# Side-chain chemistry at an antibody interface with a SufE family protein

A protein surface that mixes charged and nonpolar side chains poses a chemical problem: a binder must cover the nonpolar groups while compensating any charges that it strips of water. The SufE family protein of Balneatrix alpica presented such a site to an antibody Fv. All structures and binding outcomes described here were predicted by computation, and none was measured.

Target sequence: MTAITQADALMQLRQHPWLEQSRATLLQPLMQANGWEGRYRELMRLGKELPALPATLLAQAEPIQGCESAVNWVYGLAEDQRFYCWLDGDARIIKGLLAILLLQVNGQPLAQLQTWDGAEDFAALQLERHLSPSRGNGLRLIRQRIQAAISELSQPS

Starting Fv sequence: VH: EVQLVQSGAEVKKPGESLKISCQAFGYTFTDYDIEWIRQMPGQGLEWIGLILPGISFTNYNENFKGQATLSADKSSSTAYLQWSSLKASDTAMYFCARYDMTYTSISGLAYWGQGTMVTVSS VL: DVVMTQTPLSLPVTPGEPASISCTSGQSLVLRNGETSLHWYLQKPGQSPKLLIYKVSNRASGVPDRFSGSGSGTDFTLKISRVEAEDVGVYFCSQDVDDSDTFGQGTKLEIK

Folding the sequences together gives this model.
């Protein structure tokens, strides 16, 4: 049961502030940071800058199962065949990880997302090697849920 | 629900070291950072630093580098503040607090421990 | 490190009257998403500080609507529209832009 229609939710998803931003520009401080401590400092700042999930979408938000901290999202496929989502969480590090994932998928053609696994930026930044087992597992579950959503939206009705 | 419980008051002499604790309840300890703040009698709040227990990340107020050490024990969900070579001017109430951000955009030090009074006198 | 300056440091107020506290920062507190990492805390006598206002103008849970925050960039104001006896305490502004917190000196609000 939803508080608003799916068309209304999708319209709000397409208003995500980061759709108007360059991924490279938003990630630049993180990519340029010195050492793992500098990278985590910039990751936390990026997470603080993650646009919050609007209250009007909260009633439609789906929790991502199995995460130790709260992670919620809404997603949809628009008529332009692009994937849109709004991801949010309540832990400082997780919000940074969500920000990286969001920037990889939001507003992208669904066809281009068929092989998306979410790993590339994390490997390049060596972020996973310092995550606790709980954080690493949470990241894996989030990536898997997004992959499942992409696959679901790709299936003929 | 979320609760931070600090160790009891301490009376110390100049030159002694300090180790006080902050035990976390009601949440996953490794997911949030713990910040430490002190307040000298009749004075304002001074940020000491933060620790993110999940990755042992620390960041310190420059004024306290070399004096304060932050650590955490994940198995007991406990953060520690250590202070070397105490001075009388280190007499203060020491607080731990959890930094919070939620998907509803709350931000800041939302949960505070009760404080640990540390008195340094001859 | 970002210097936070509060004025006044002492604020005697007659009950029922408004009060205003100013906080200025040595540099912009605006994040790239347009949000501002400026918060207000109230420490009542004998208690730990409590979050009062976050991100300039958002009241924390349970905070009466007579409290309001405003400002932008480097200049911020906390207002109490009608002071009550329970509002006595020390008010602190703070910033956490780089996860390196700093606090203003505090403003002691007293009933005169």

Binder residues are marked HC (heavy chain) or LC (light chain), and unmarked numbered residues belong to the target. Numbering is sequential along each chain rather than by an antibody scheme. Each mutant was compared with its parent sequence, the best design up to that point.

## The HC CDR3 and LC CDR1 loops

The first mutant was HC Thr102Ser/Tyr103Trp with LC Arg32Pro. HC Thr102 had rested on Asp90, and HC Tyr103 on Leu58 and Asp88. LC Arg32 had contacted Leu26 and held Glu49 through a salt bridge and a backbone hydrogen bond. With these mutations, predicted binding suffered.

The serine kept Asp90, and the tryptophan added Leu53, Ala61 and hydrogen bonds to Asp88, but the proline retained only packing against Glu49. Proline lacks both a charge and a backbone NH, so the lost polar contacts may have outweighed the tryptophan's gains.

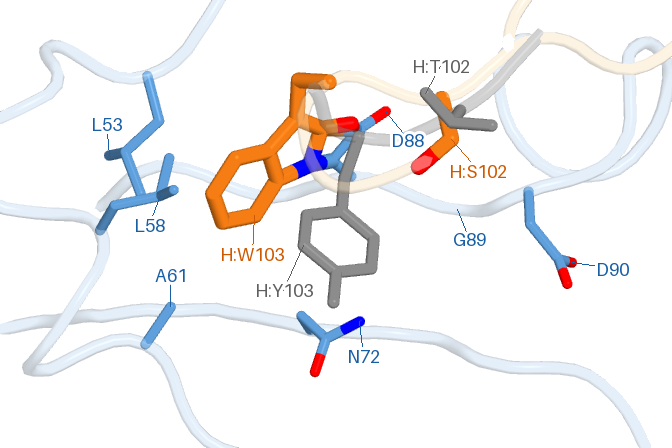
HC Thr102Ser/Tyr103Trp near Leu58, Asp88 and Asp90, with old side chains in gray, new ones in orange and target residues in blue. Here and below, any dashes link polar atoms that lie close in one sampled model; the text goes by what most predictions agree on, which may be fewer bonds.

## The HC loops and the Trp36–Met44 helix

In HC Thr30Asp/Ile55Leu, the original threonine had grazed Ser132, while the isoleucine had lain against Trp36, Tyr40 and His130. Applied to this binder, the pair yielded predicted binding about equivalent to that of the parent sequence and was not kept. The aspartate's backbone bonded to Arg135, and the leucine met Tyr40, Ile93 and Leu131, apparently exchanging one nonpolar footing for another of similar value.

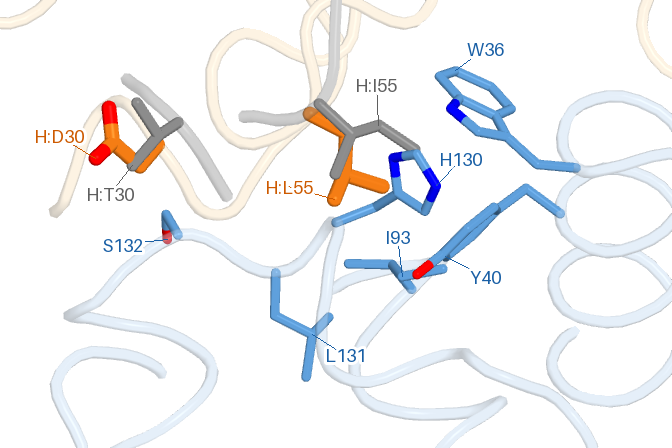
HC Thr30Asp/Ile55Leu near Trp36, Tyr40, Ile93 and His130 to Ser132.

HC Phe57Leu replaced a ring that had touched Trp36, Glu37, Arg41 and Met44. With this mutation made, binding was predicted to be better, and the mutant became the parent sequence. The leucine settled against Glu37, Tyr40 and Arg41, and the backbone of HC Thr58 gained a hydrogen bond to Arg41, although HC Glu35 lost its salt bridge to Arg92. The smaller side chain probably let the loop fit the helix more closely.

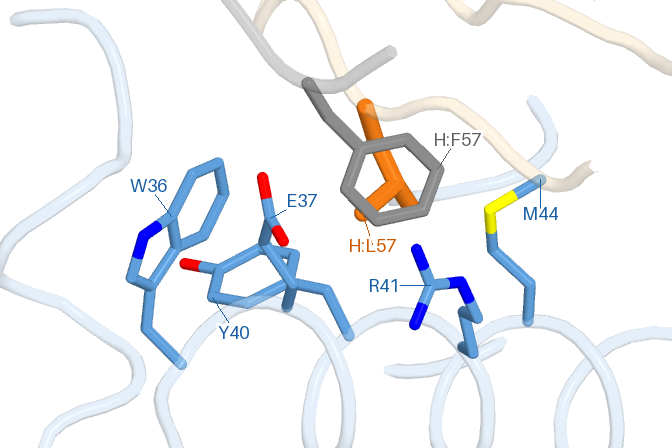
HC Phe57Leu beside Trp36, Glu37, Tyr40, Arg41 and Met44.

HC Met101Asn/Thr104Ser altered a methionine that had leaned on Lys95 and a threonine marginally in contact with Leu53 and Asp88. Under these mutations, modelled binding was essentially unaffected, and the parent sequence stood. The asparagine only brushed Asp90 and Lys95, and the serine had no lasting partner, suggesting that neither original side chain contributed much at this stage.

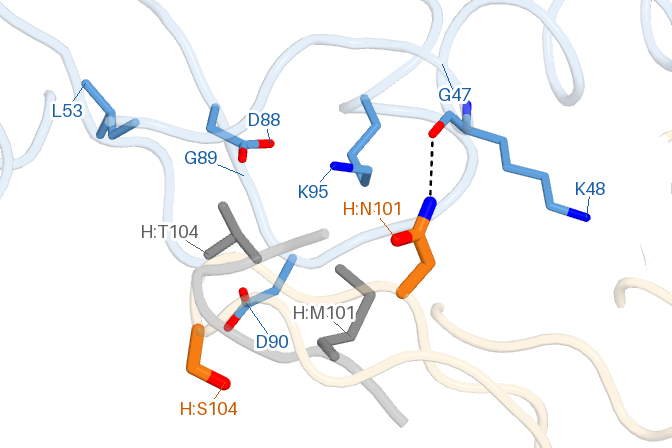
HC Met101Asn/Thr104Ser near Leu53, Asp88, Asp90 and Lys95.

## Both chains along the Glu37–Glu49 face

HC Leu52Ile was paired with LC Leu31Phe. The HC leucine had touched Met44, and the LC leucine Lys48 and Glu49. This mutant was expected to bind far more weakly than the parent sequence and was set aside. No reliable complex emerged, so contacts could not explain the loss. Either the branching of isoleucine or the bulk of phenylalanine could have disturbed the fit.

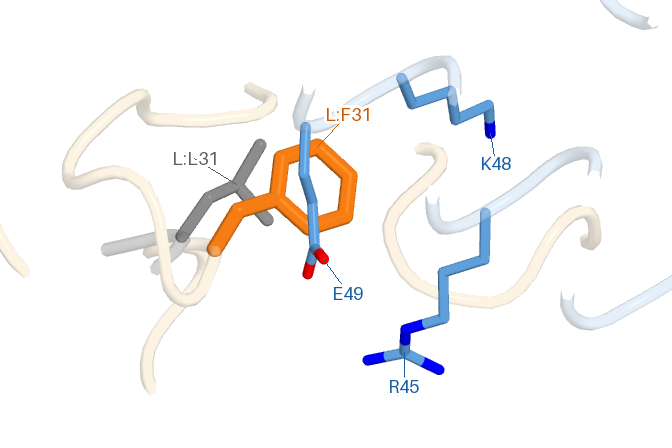
LC Leu31Phe beside Arg45, Lys48 and Glu49.

The next mutant joined HC Thr104Lys/Ile106Asp to LC Arg32Tyr. HC Thr104 had skimmed Leu53 and Asp88, HC Ile106 had touched Lys48, and LC Arg32 had engaged Gln21, Leu26 and Glu49. For this combination, predicted binding was about unchanged, and the mutations were dropped.

The lysine scarcely reached Ala52, while the aspartate stayed on Lys48 and formed a salt bridge with Arg92. The tyrosine gave up the Gln21 bond and the Glu49 salt bridge but preserved the packing and the backbone bond to Glu49. Gains and losses may have cancelled.

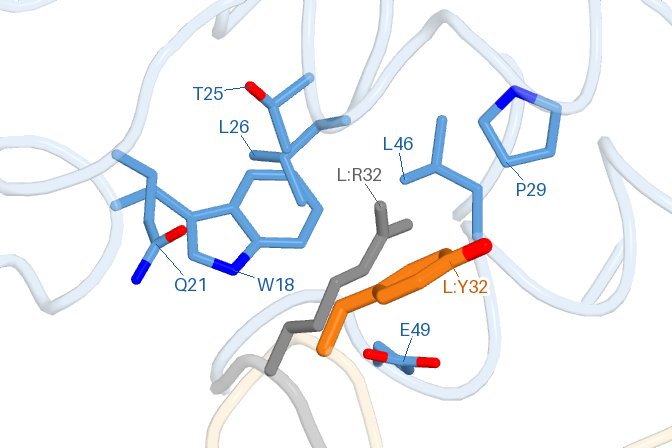
LC Arg32Tyr among Trp18, Gln21, Leu26 and Glu49.

HC Leu57Arg/Tyr99Phe changed the leucine lying on Glu37, Tyr40 and Arg41, along with a tyrosine at the fringe of Arg92. Applied together, the mutations yielded a much looser predicted binder and were discarded. The Fv could not be placed on the target with confidence. Repulsion between the new arginine and Arg41 was a plausible cause, but its effect could not be separated from removal of the tyrosine hydroxyl.

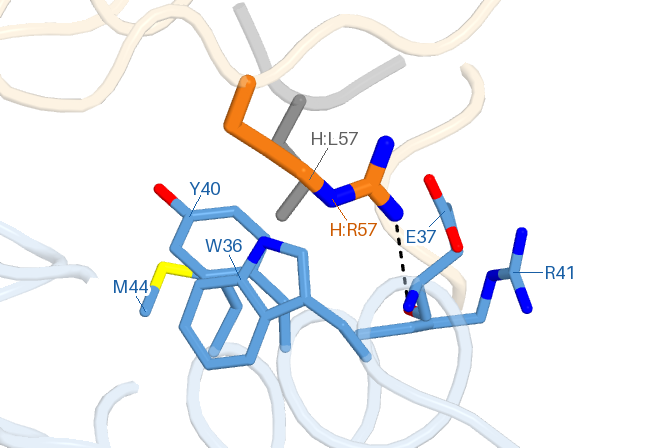
HC Leu57Arg beside Glu37, Tyr40, Arg41 and Met44.

HC Ser105Val was combined with LC Asn33Tyr. The serine had made glancing contact with Ala52, whereas the asparagine had sat against Glu49 and hydrogen-bonded to its backbone. Once these mutations were made, binding was predicted to be far poorer, so the parent sequence remained.

The valine found no stable contact, and the tyrosine touched Glu49 without the hydrogen bond. The bond from LC Arg32 to Gln21 and the salt bridge from LC Asp99 to Arg92 also disappeared. A short amide probably suited the target's backbone better than a large ring did, though the valine may have shared responsibility.

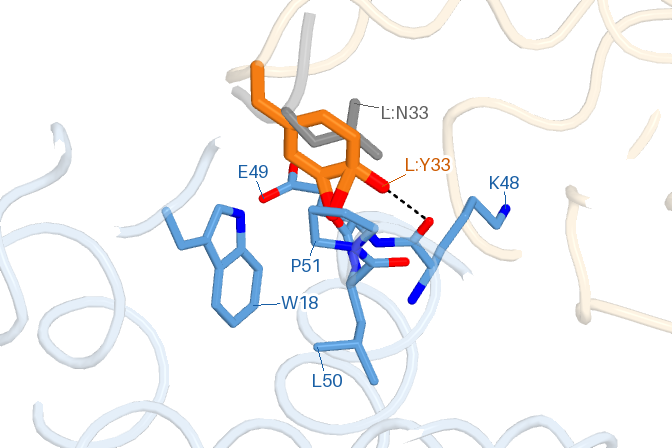
LC Asn33Tyr near Trp18 and Lys48 to Pro51.

In HC Leu52Ile/Met101Tyr with LC Arg32Met, the original leucine had touched Met44, the methionine Lys95, and the arginine Gln21, Leu26 and Glu49. The mutant was expected to bind on a par with the parent sequence and was not adopted.

Both new HC residues kept their partners and added Arg92, to which the tyrosine hydrogen-bonded. LC Met32 lost the salt bridge to Glu49 but, like tyrosine and unlike proline, kept the backbone bond, which may have mattered more than the charge. Tolerance of HC Leu52Ile here also pointed to LC Leu31Phe as the likelier cause of their earlier joint loss.

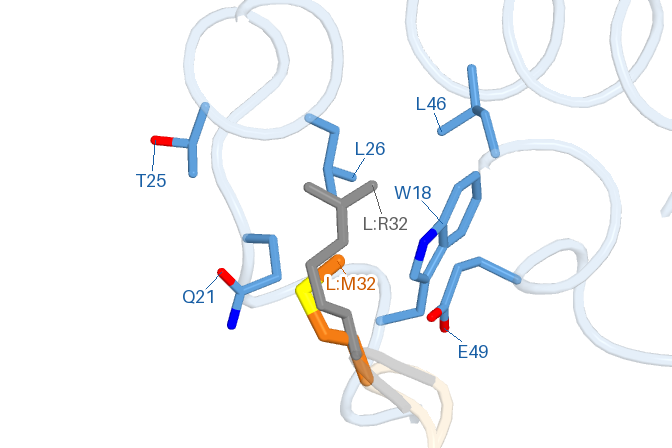
LC Arg32Met among Trp18, Gln21, Leu26 and Glu49.

## The basic patch around Lys48 and Arg92

HC Tyr99Glu and LC Asp99Leu changed neighbours of Arg92, which the tyrosine had barely reached and the aspartate had held in a salt bridge. With this pair, predicted binding improved, and both mutations were carried forward.

HC Glu99 formed salt bridges with Lys48 and Arg92, while LC Leu99 lay against Arg41, Met44 and Arg45. In effect, an acidic partner for Arg92 moved from one chain to the other. This presumably left the leucine to cover the methionine and the aliphatic stems of the flanking arginines, although neither mutation was tested alone.

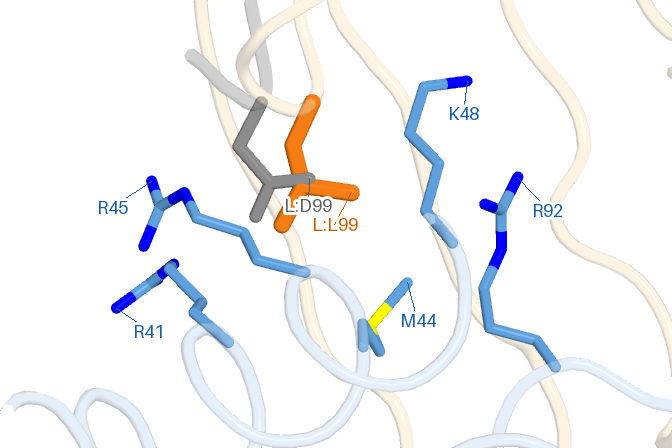
LC Asp99Leu among Arg41, Met44, Arg45, Lys48 and Arg92.

HC Tyr32Asn/Asp33Glu replaced a tyrosine bonded to the Asp90 backbone and an aspartate paired with Arg92. Applied to the new parent sequence, it yielded a tighter predicted binder and was retained.

The asparagine contacted Ala91 and hydrogen-bonded to the Arg92 backbone. The glutamate kept the salt bridge and added packing against Met44 and Arg92. Nearby, HC Asp31 gained backbone-to-backbone bonds with Arg92 and Ile93. Together, the smaller residue and the longer acid seemed to let the main chains approach each other.

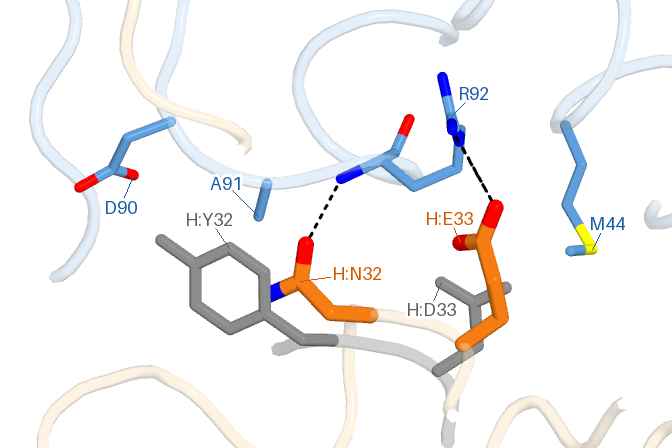
HC Tyr32Asn/Asp33Glu beside Met44, Asp90, Ala91 and Arg92.

## The HC loops from Tyr40 to Asp90

In HC Asn32Asp/Ile55Val, the asparagine had engaged Ala91 and Arg92, and the isoleucine Trp36 and Tyr40. With these mutations made, computed binding was comparable, and the parent sequence was kept. Both replacements reproduced the old contacts, although HC Asp31 lost its backbone bond to Arg92. Similar shapes probably accounted for the tolerance, and the extra charge brought no evident benefit.

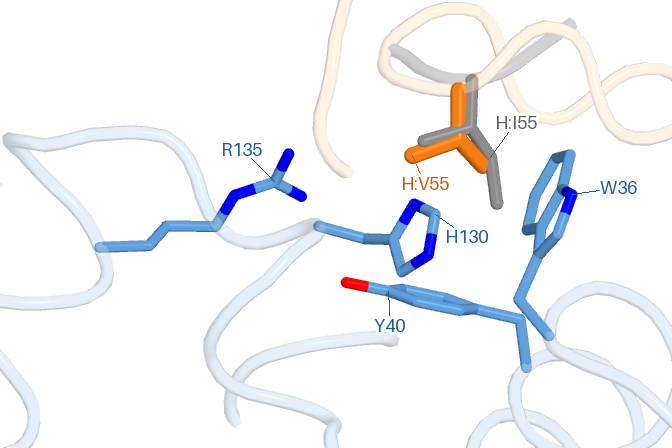
HC Ile55Val near Trp36, Tyr40, His130 and Arg135.

HC Leu52Ser/Leu57Tyr/Thr102Ser followed. HC Leu52 had covered Met44 and Ile93, HC Leu57 had met Glu37, Tyr40 and Arg41, and HC Thr102 had lightly touched Asp90 and Lys95. Under these mutations, predicted binding was worse, and none was kept.

HC Ser52 hydrogen-bonded to Tyr40 but left Met44 and Ile93, HC Tyr57 lost Arg41, and HC Ser102 remained peripheral. The backbone bonds from HC Asp31 to Arg92 and Ile93 also vanished. The new polar contacts apparently failed to repay these losses, in keeping with the earlier preference for leucine over a ring at HC position 57.

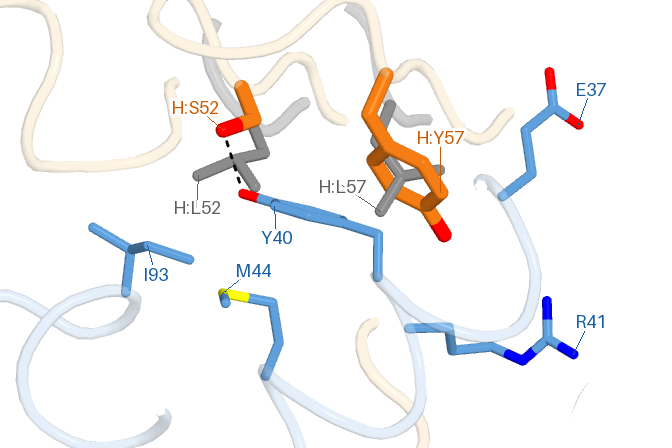
HC Leu52Ser/Leu57Tyr beside Glu37, Tyr40, Arg41, Met44 and Ile93.

In HC Asp31Gln/Thr58Ser/Tyr103Phe, the aspartate had paired with Arg135 and bonded through its backbone to Arg92 and Ile93. The threonine's backbone had bonded to Arg41. The tyrosine had lain among Leu58, Ala70, Asn72, Asp88 and Gly89, with a hydrogen bond to Asn72. This mutant was expected to bind more strongly than the parent sequence, which it replaced.

The glutamine gave up Arg135 and Ile93 but hydrogen-bonded to the side chain and backbone of Asp90, touched Ala91 and kept the Arg92 bond. The serine preserved the Arg41 bond, and the phenylalanine lost the Asn72 hydrogen bond while extending its packing to Asp90. HC Asn32 meanwhile lost its hold on Ala91 and Arg92. A neutral amide may have suited the acidic Asp90 better than a carboxylate, but the individual contributions were unresolved.

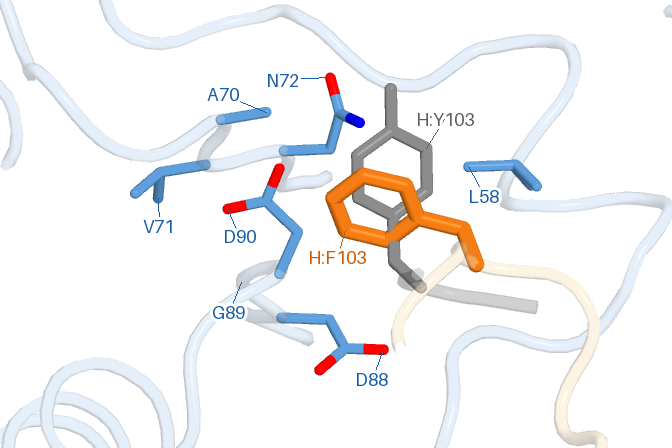
HC Tyr103Phe among Leu58, Ala70, Asn72 and Asp88 to Asp90.

HC Asn32Tyr restored the starting residue in place of an asparagine that by then only grazed Arg92. With this reversion, predicted binding suffered, and the asparagine stayed. The tyrosine regained its bond to the Asp90 backbone, while HC Gln31 lost its bonds to the backbones of Asp90 and Arg92, and HC Met101 parted from Asp90. The ring probably competed with its neighbours, so a residue with little contact of its own could matter by leaving room.

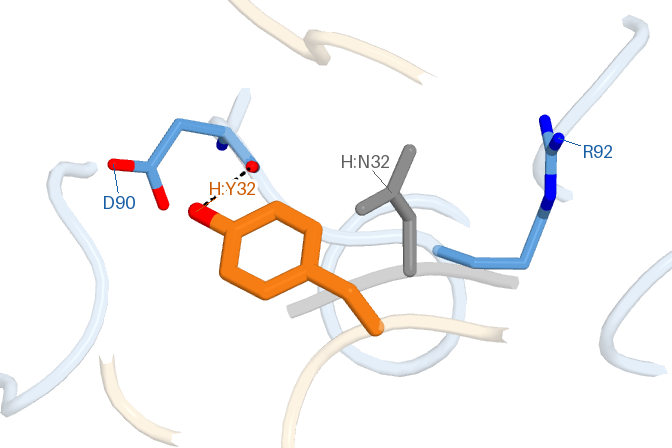
HC Asn32Tyr beside Asp90 and Arg92.

## The interface as a whole

The best design carried HC Asp31Gln/Tyr32Asn/Asp33Glu/Phe57Leu/Thr58Ser/Tyr99Glu/Tyr103Phe and LC Asp99Leu. It was predicted to bind far better than the starting Fv, with a confidently modelled interface.

Final Fv sequence: VH: EVQLVQSGAEVKKPGESLKISCQAFGYTFTQNEIEWIRQMPGQGLEWIGLILPGISLSNYNENFKGQATLSADKSSSTAYLQWSSLKASDTAMYFCAREDMTFTSISGLAYWGQGTMVTVSS VL: DVVMTQTPLSLPVTPGEPASISCTSGQSLVLRNGETSLHWYLQKPGQSPKLLIYKVSNRASGVPDRFSGSGSGTDFTLKISRVEAEDVGVYFCSQDVDLSDTFGQGTKLEIK

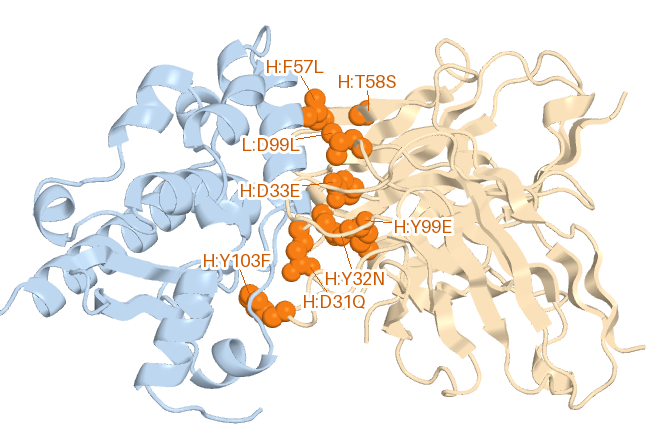
The final complex, with the target in pale blue, the binder in pale orange and side chains that differ from the start as orange spheres.

The predictions favored acids directed at the target's basic groups: HC Glu33 and HC Glu99 at Arg92, HC Glu99 and LC Asp96 at Lys48, and LC Asp98 at Arg45. Around Met44 they favored leucines, at HC positions 52 and 57 and LC position 99. Near Asp90, the preferred arrangement was a hydrogen-bonding amide at HC position 31, a compact neighbour at HC position 32 and an aromatic ring at HC position 103. At Glu49, it comprised LC Leu31, LC Asn33 and a backbone free to hydrogen-bond at LC position 32.

Single mutations argued against phenylalanine at HC position 57 and against tyrosine at HC position 32 beside HC Gln31. Combined mutations argued, less certainly, for avoiding arginine or tyrosine at HC position 57, serine at HC position 52, proline at LC position 32 and aromatic rings at LC positions 31 and 33.